Mutating a nanobody against a Faecalibacterium S9 peptidase

The target was the peptidase S9 prolyl oligopeptidase catalytic domain-containing protein from Faecalibacterium sp. An77.

Target sequence, possibly a single domain: MRLRARRKVAKEIFIRDIFLSWYAKGINFRIDNIEKLIEWLKRETEGYDEIVTIGNSAGGYMAVICGCALHAKRIFSICGQFSLSHHNGHTATNPLLVKYGKEKFYENYRMIQKNTQIPVYYIYSHGVDHDCEQASYVEPLDNVRTIAVDSARHGKTLNPFDFPVLFSMEQEQLEGLFNAFAGRVVTADAVSIRIKGKIWLKKNKIMSKVVKIKTKFLYR

Starting nanobody, numbered sequentially along the chain: QVQLQESGGGLVQPGGSLRLSCSASGSIYTILRMGWYRQALGKQRELVANIYNKGIANYIDSVKGRFTISRDNAKNMVYLQMNSLKPEDTAVYFCNARALTDPDDPDPYDYWGQGTQVTVSS

Computed backbone of the complex, before any changes:
Amino acid sequence: MRLRARRKVAKEIFIRDIFLSWYAKGINFRIDNIEKLIEWLKRETEGYDEIVTIGNSAGGYMAVICGCALHAKRIFSICGQFSLSHHNGHTATNPLLVKYGKEKFYENYRMIQKNTQIPVYYIYSHGVDHDCEQASYVEPLDNVRTIAVDSARHGKTLNPFDFPVLFSMEQEQLEGLFNAFAGRVVTADAVSIRIKGKIWLKKNKIMSKVVKIKTKFLYR
Amino acid sequence: QVQLQESGGGLVQPGGSLRLSCSASGSIYTILRMGWYRQALGKQRELVANIYNKGIANYIDSVKGRFTISRDNAKNMVYLQMNSLKPEDTAVYFCNARALTDPDDPDPYDYWGQGTQVTVSS
């Protein structure tokens, strides 16, 4: 999961699930649960104007939790989970989650329901049945926008060079992009073409500072 | 409690068409997926097609291009348009819904209809 706080100079916080527990065991021995992680992130983001949370798979699951708890401007999830309930296909067939079967996980779709002011931008692999099921928890919600990508691989969705541009888009551009692809399965290339069109329109604005996005997102 | 009611089965000649319908009723918070399964005499029940809330559909290979699944979320209905029917399509067709019945219970469960017979006579 990646957290980005912004004031005039971007701050980027990178949070890894080193215990493979969907962050239930936190991120280290001091911050060893989700509540402590949220508390720590609240301190680290104090004094910033906008927070954006971004994550893939387990990071996407955590991006929702943190985004709602920190009152993020927007949330991005790529193939992330919205429920780790024991009977859904993702959780029931994942040996790592079966191992933690007694842990009480967050039900992210309920957090999204309670935070209707926060838009959630979800991108997922249509050829992965468990990703489709996860998407279906939230697709009826008014503050969730989805792009279903023609991919049979969990976590492989858009062209990797498009993500930095996507995460930097203004809300109007994001709404236009996601609305253009709503209700259909699309290719990564089709999305790339549309993203390039949005960059051209942005050139007419005065830019006081360039946001540097670290390009070391490892997409797995 | 979710109840599913199928209709539209029957007898048809090879190359013909049928349209199956299924309505879902009862205590429904959200239906994650609807689908059609079939069971031929002496065989196990198999998936035919399913469809998620945004209308994105999946099919088994043997029916691709011939069958179309569609869904009306406002009415909690799912349809299976079956074209170019073959004797191999003869089976009892079961409607399925995987649903949440309570917003406080995130565990989905599968609900099944009683089935409708489709017979393709040669």

All structures and outcomes here were predicted by computation, and none was measured.

The first variant was P106I in CDR3. The proline lay against target S85, E107 and Y109, and its backbone hydrogen-bonded to S85 and Y137. This variant ranked far lower than the starting design and could not be placed reliably on the target. The proline ring may have held the loop in a shape that fitted this surface.

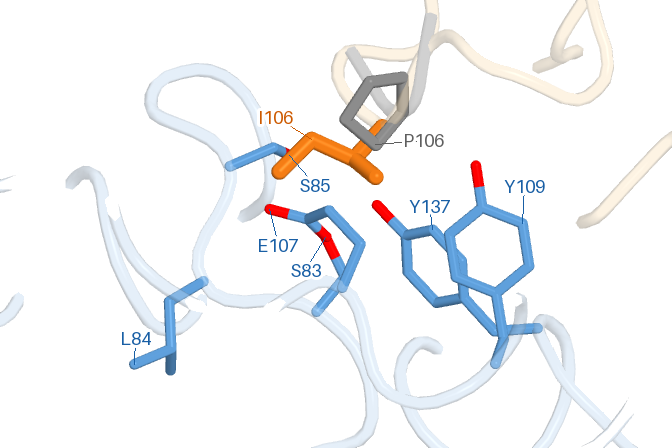
P106I laid onto the earlier pose near target S85, E107, Y109 and Y137, with the old side chain gray, the new one orange and target residues blue. Throughout, dashed lines are the polar contacts of just the one model drawn; the text counts only contacts that most of the models share.

I56F changed a CDR2 isoleucine that rested on target H126. The calculation strongly disfavored it, and no dependable binding arrangement emerged. A rigid aromatic ring was perhaps too bulky there.

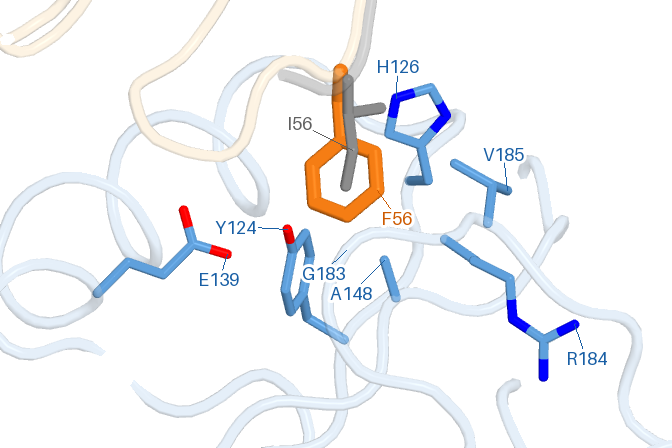
I56F with target Y124, H126, A148 and V185.

Y52D replaced a CDR2 tyrosine that hydrogen-bonded to target D129 and touched C132 and E133. It ranked much lower, again without a trustworthy pose. Aspartate probably suffered from bringing a negative charge toward two acidic residues while giving up nonpolar surface.

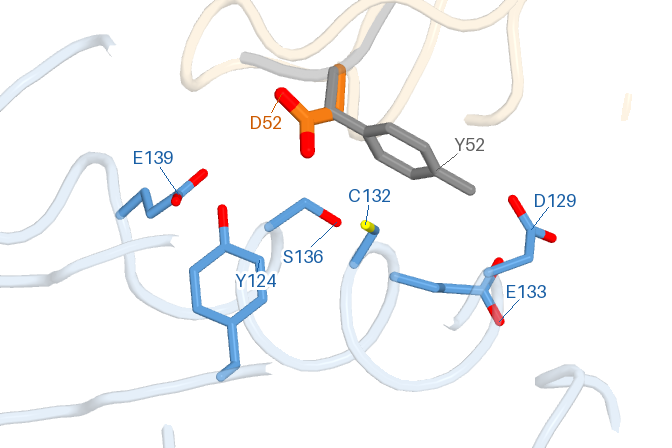
Y52D laid onto the earlier pose near target D129, C132 and E133.

In CDR1, T30M replaced a threonine that only grazed target P140. The variant ranked higher and became the current lead. Methionine reached target Y137, suggesting that a longer, flexible nonpolar side chain could use an aromatic surface that threonine had missed.

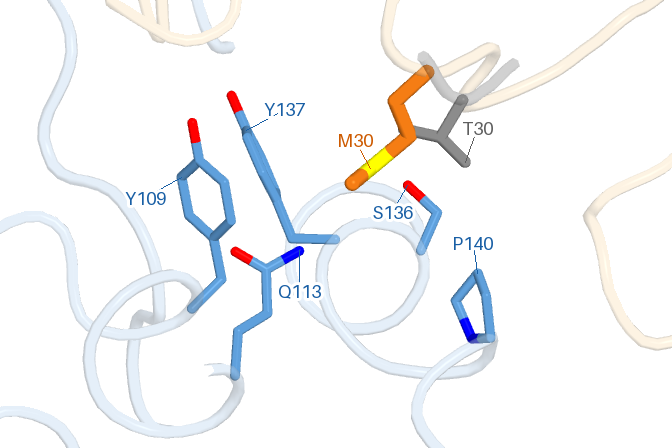
T30M with target S136, Y137 and P140.

K54Y altered a CDR2 lysine that lay along target E139 and hydrogen-bonded to its backbone. It ranked lower than the current lead. Tyrosine touched target A135, S136 and E139, and binder N53 gained contact with S136, but the hydrogen bond was gone. The extra packing apparently did not compensate for losing that bond and a positive charge near a glutamate.

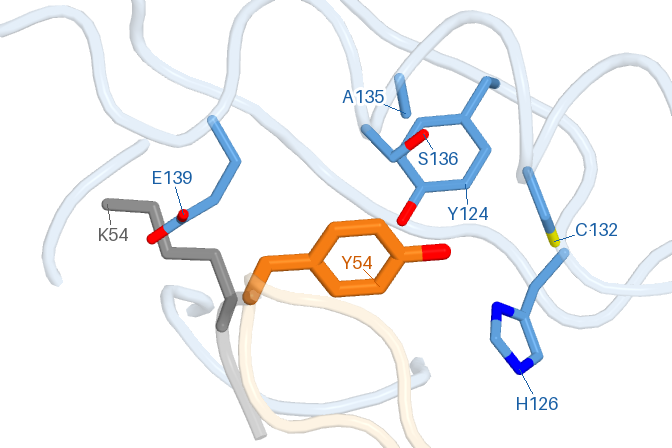
K54Y with target A135, S136 and E139.

Y52L returned to the tyrosine, which in the current lead hydrogen-bonded to target D129 and touched C132 and S136. The calculation favored this variant, making T30M/Y52L the current lead. Leucine settled against target S136 and E139, the backbones of binder N53 and K54 gained hydrogen bonds to E139, and binder R33 met target E133. Some contacts disappeared, including the bond from N53 to the S136 backbone and those of binder I56 with H126 and L100 with Y137. A smaller nonpolar residue probably let CDR2 reseat against E139 without the charge penalty of aspartate.

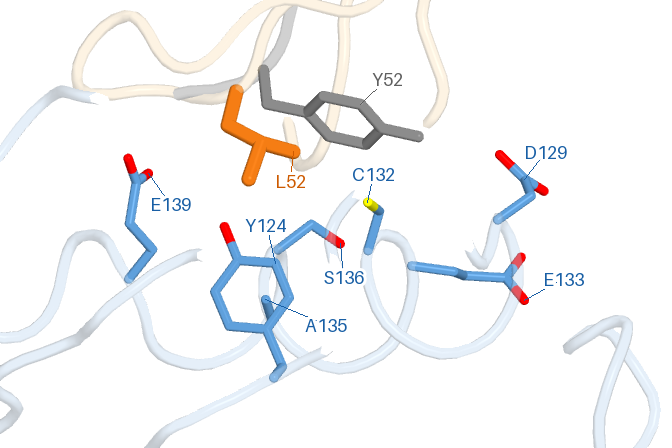
Y52L with target D129, C132, S136 and E139.

L32M changed a CDR1 leucine that sat against target S136 and Y137. The result ranked lower. The pose shifted, with M32 touching Y137 and P140. Binder R33 and R98 gained contacts with S136, but Y29 lost its hydrogen bond to target Q113, R33 lost its salt bridge to D129, and M30 moved from Y137 to P140. Leucine's branched shape may have helped keep these neighbors aligned.

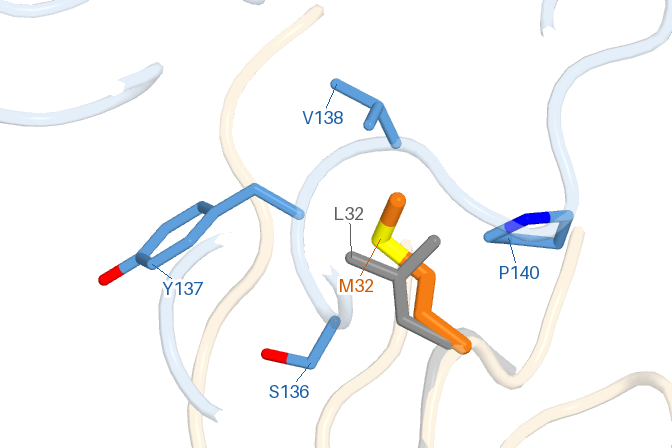
L32M with the old binder laid onto the new pose, near target S136, Y137 and P140.

A57T enlarged a CDR2 alanine whose backbone hydrogen-bonded to target H126. It was heavily disfavored by the calculation. That bond survived and binder P108 gained contact with target Y137, while M30 left Y137 and I56 left target A148. These modest changes did not explain so large a drop.

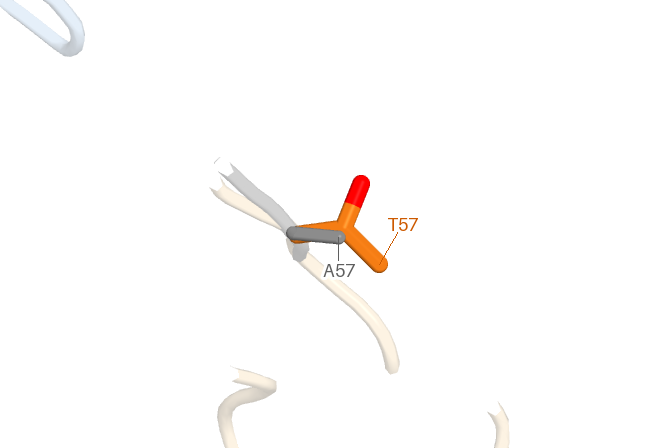
A57T, with no target residue close enough to be drawn.

N53Q lengthened a CDR2 asparagine that touched target P140 and bonded through its backbone to E139. The ranking was essentially unchanged, so the current lead stayed. Glutamine kept both interactions, as might be expected of a similar side chain and a bond made by the main chain. Binder M30 lost contact with target Y137 here too, so that loss alone did not necessarily lower a ranking.

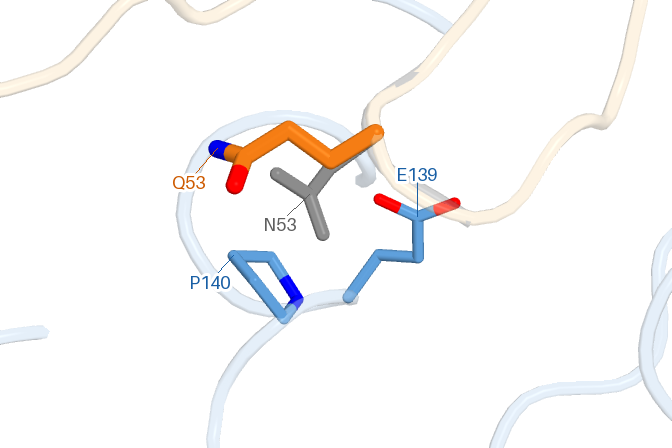
N53Q with target E139 and P140.

P106R revisited the CDR3 proline, which now touched target E107. The variant fell far below the current lead. Arginine made a backbone hydrogen bond to target Y109 but no salt bridge, and binder D107 ended up near the like-charged target E107. Binder Y29, M30 and R33 lost their respective contacts with Q113, Y137 and D129, with M30 moving to P140 and L141. Together with P106I, this suggested that the loop depended on proline's constrained backbone.

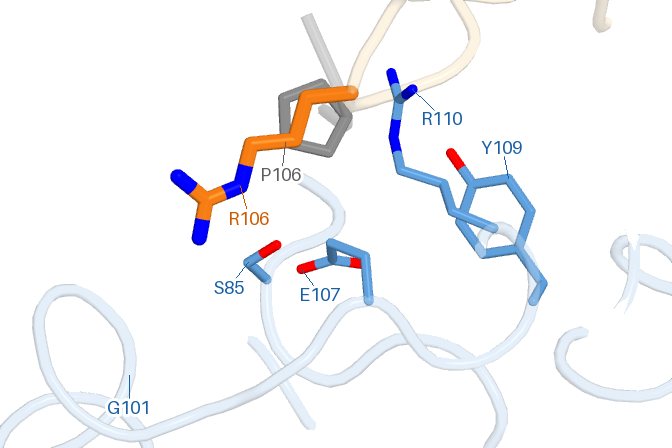
P106R with target S85, E107, Y109 and R110.

D105P replaced a CDR3 aspartate that only brushed target R110. The calculation disfavored it. The new proline made no lasting target contact. Binder P106 gained contact with target Y109 and binder Y109 hydrogen-bonded to target H87, but M30 left Y137 and I56 left V185. A second consecutive proline may have bent the loop awkwardly, or the lost charge near R110 may have mattered.

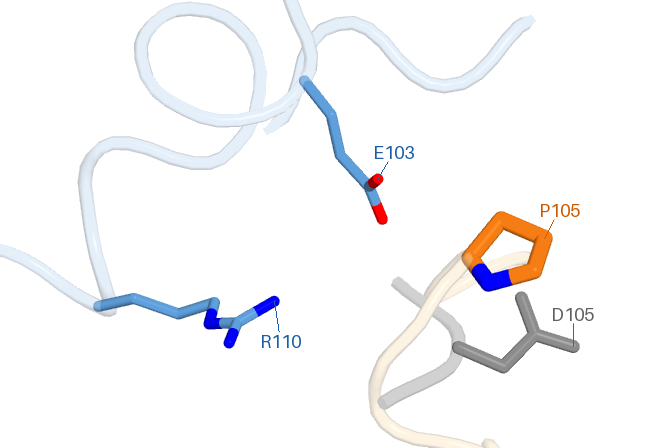
D105P with target E103 and R110.

R98Q changed a CDR3 arginine that formed a salt bridge with target E133 and hydrogen-bonded to the H87 backbone. It ranked far lower. Glutamine bonded to target S136 instead. Despite new contacts elsewhere, including binder N58 with target D129, the pairings of binder Y29 with Q113, M30 with Y137 and R33 with D129 were lost. Arginine's length and charge probably let it span two parts of the target in a way glutamine could not.

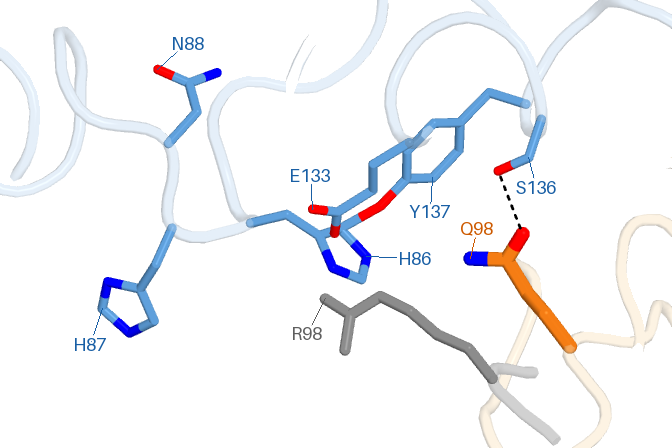
R98Q with target H87, E133 and S136.

P103E swapped a CDR3 proline whose backbone hydrogen-bonded to target R110. It ranked about level with the current lead and was not kept. Glutamate preserved the backbone bond without forming a salt bridge, so the side chain seemed to contribute little.

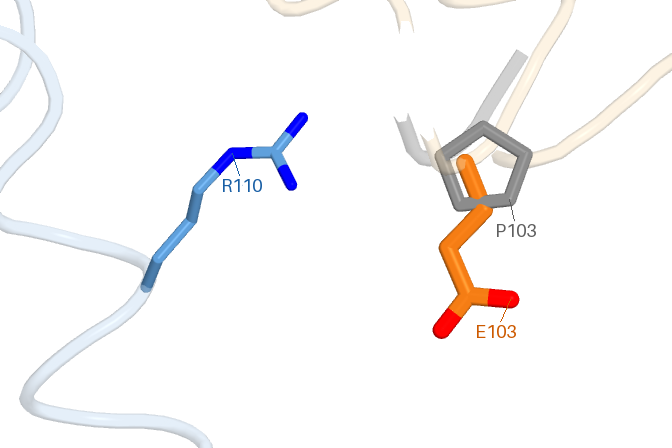
P103E with target R110.

K54G removed the CDR2 lysine side chain. By then K54 touched target E139 and P140 and hydrogen-bonded to E139 through both side chain and backbone. The calculation strongly disfavored the variant. Glycine hardly reached E139. Binder L52 moved from target S136 and E139 to C132, and R33 left E133, although L32 and N53 gained bonds to S136. Like tyrosine, glycine lacked lysine's amine, and its lack of packing and greater flexibility may explain the larger drop.

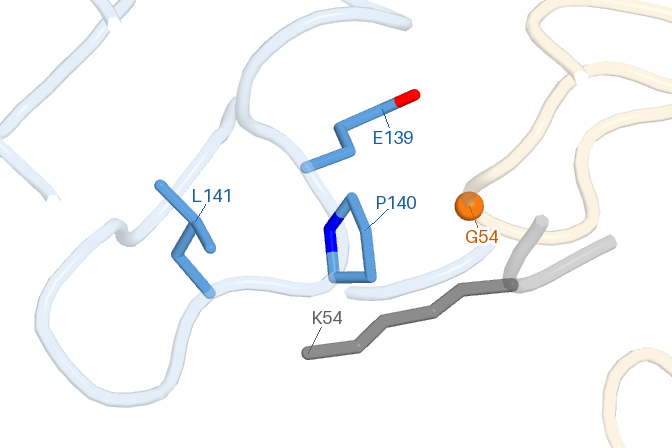
K54G with target E139, P140 and L141.

D107K reversed the charge of a CDR3 aspartate that hydrogen-bonded to target S85 and lay against H87. It ranked much lower, and the complex could not be modelled with confidence. A long, positive side chain presumably could not replace a short hydrogen-bond acceptor at this site.

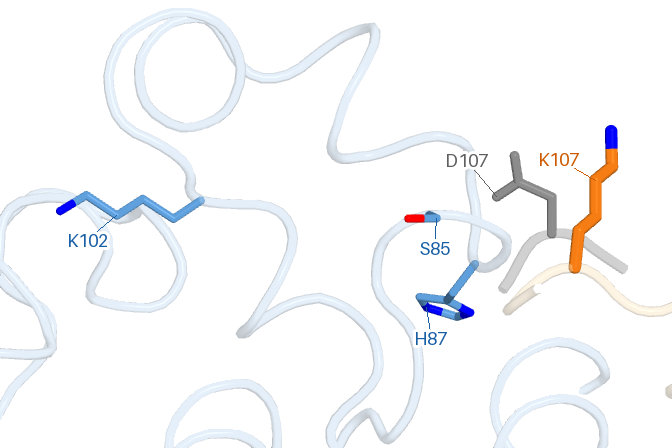
D107K with target S85, H87 and K102.

N53H replaced the CDR2 asparagine, still touching target P140 and bonded by its backbone to E139. This variant ranked higher and became the current lead. Histidine made the same contacts, so they did not explain the gain. Its flat ring may have fitted against the proline better than either amide.

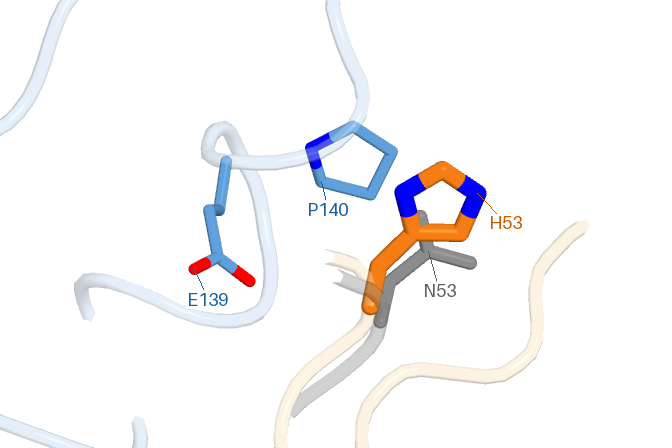
N53H with target E139 and P140.

The best design overall was T30M/Y52L/N53H, which ranked far higher than the start and had a confidently predicted interface.

Final sequence: QVQLQESGGGLVQPGGSLRLSCSASGSIYMILRMGWYRQALGKQRELVANILHKGIANYIDSVKGRFTISRDNAKNMVYLQMNSLKPEDTAVYFCNARALTDPDDPDPYDYWGQGTQVTVSS

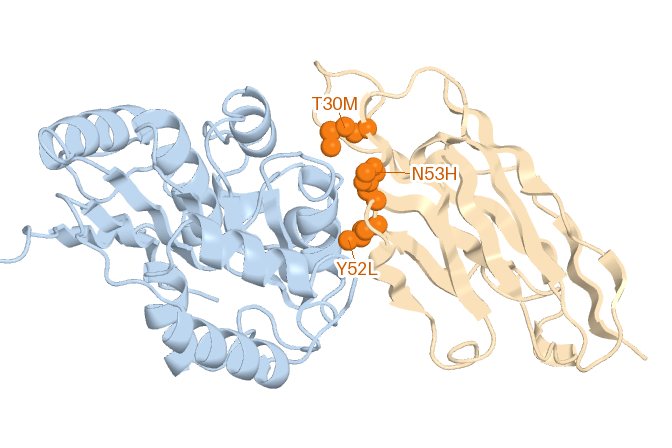
The final complex, with the target pale blue, the binder pale orange and side chains that differ from the start as orange spheres.

For this target, the predictions favored nonpolar binder side chains along the helix carrying S136 and Y137: methionine at 30 and leucine at 32 and 52. Beside it, they favored binder H53 against target P140 and K54 bonding to E139. They also favored keeping binder R98 between target E133 and H87, D107 against S85 and H87, and P106 near E107. Binder Y29 with target Q113 and R33 with D129 were never mutated directly, but both pairings vanished in several lower-ranked variants. Binder position 103 tolerated glutamate, apparently because its contact came from the backbone.

The predictions argued against an acid at binder position 52, added bulk at 56 or 57, proline at 105, replacing P106, and removing or reversing the charges at 54, 98 and 107.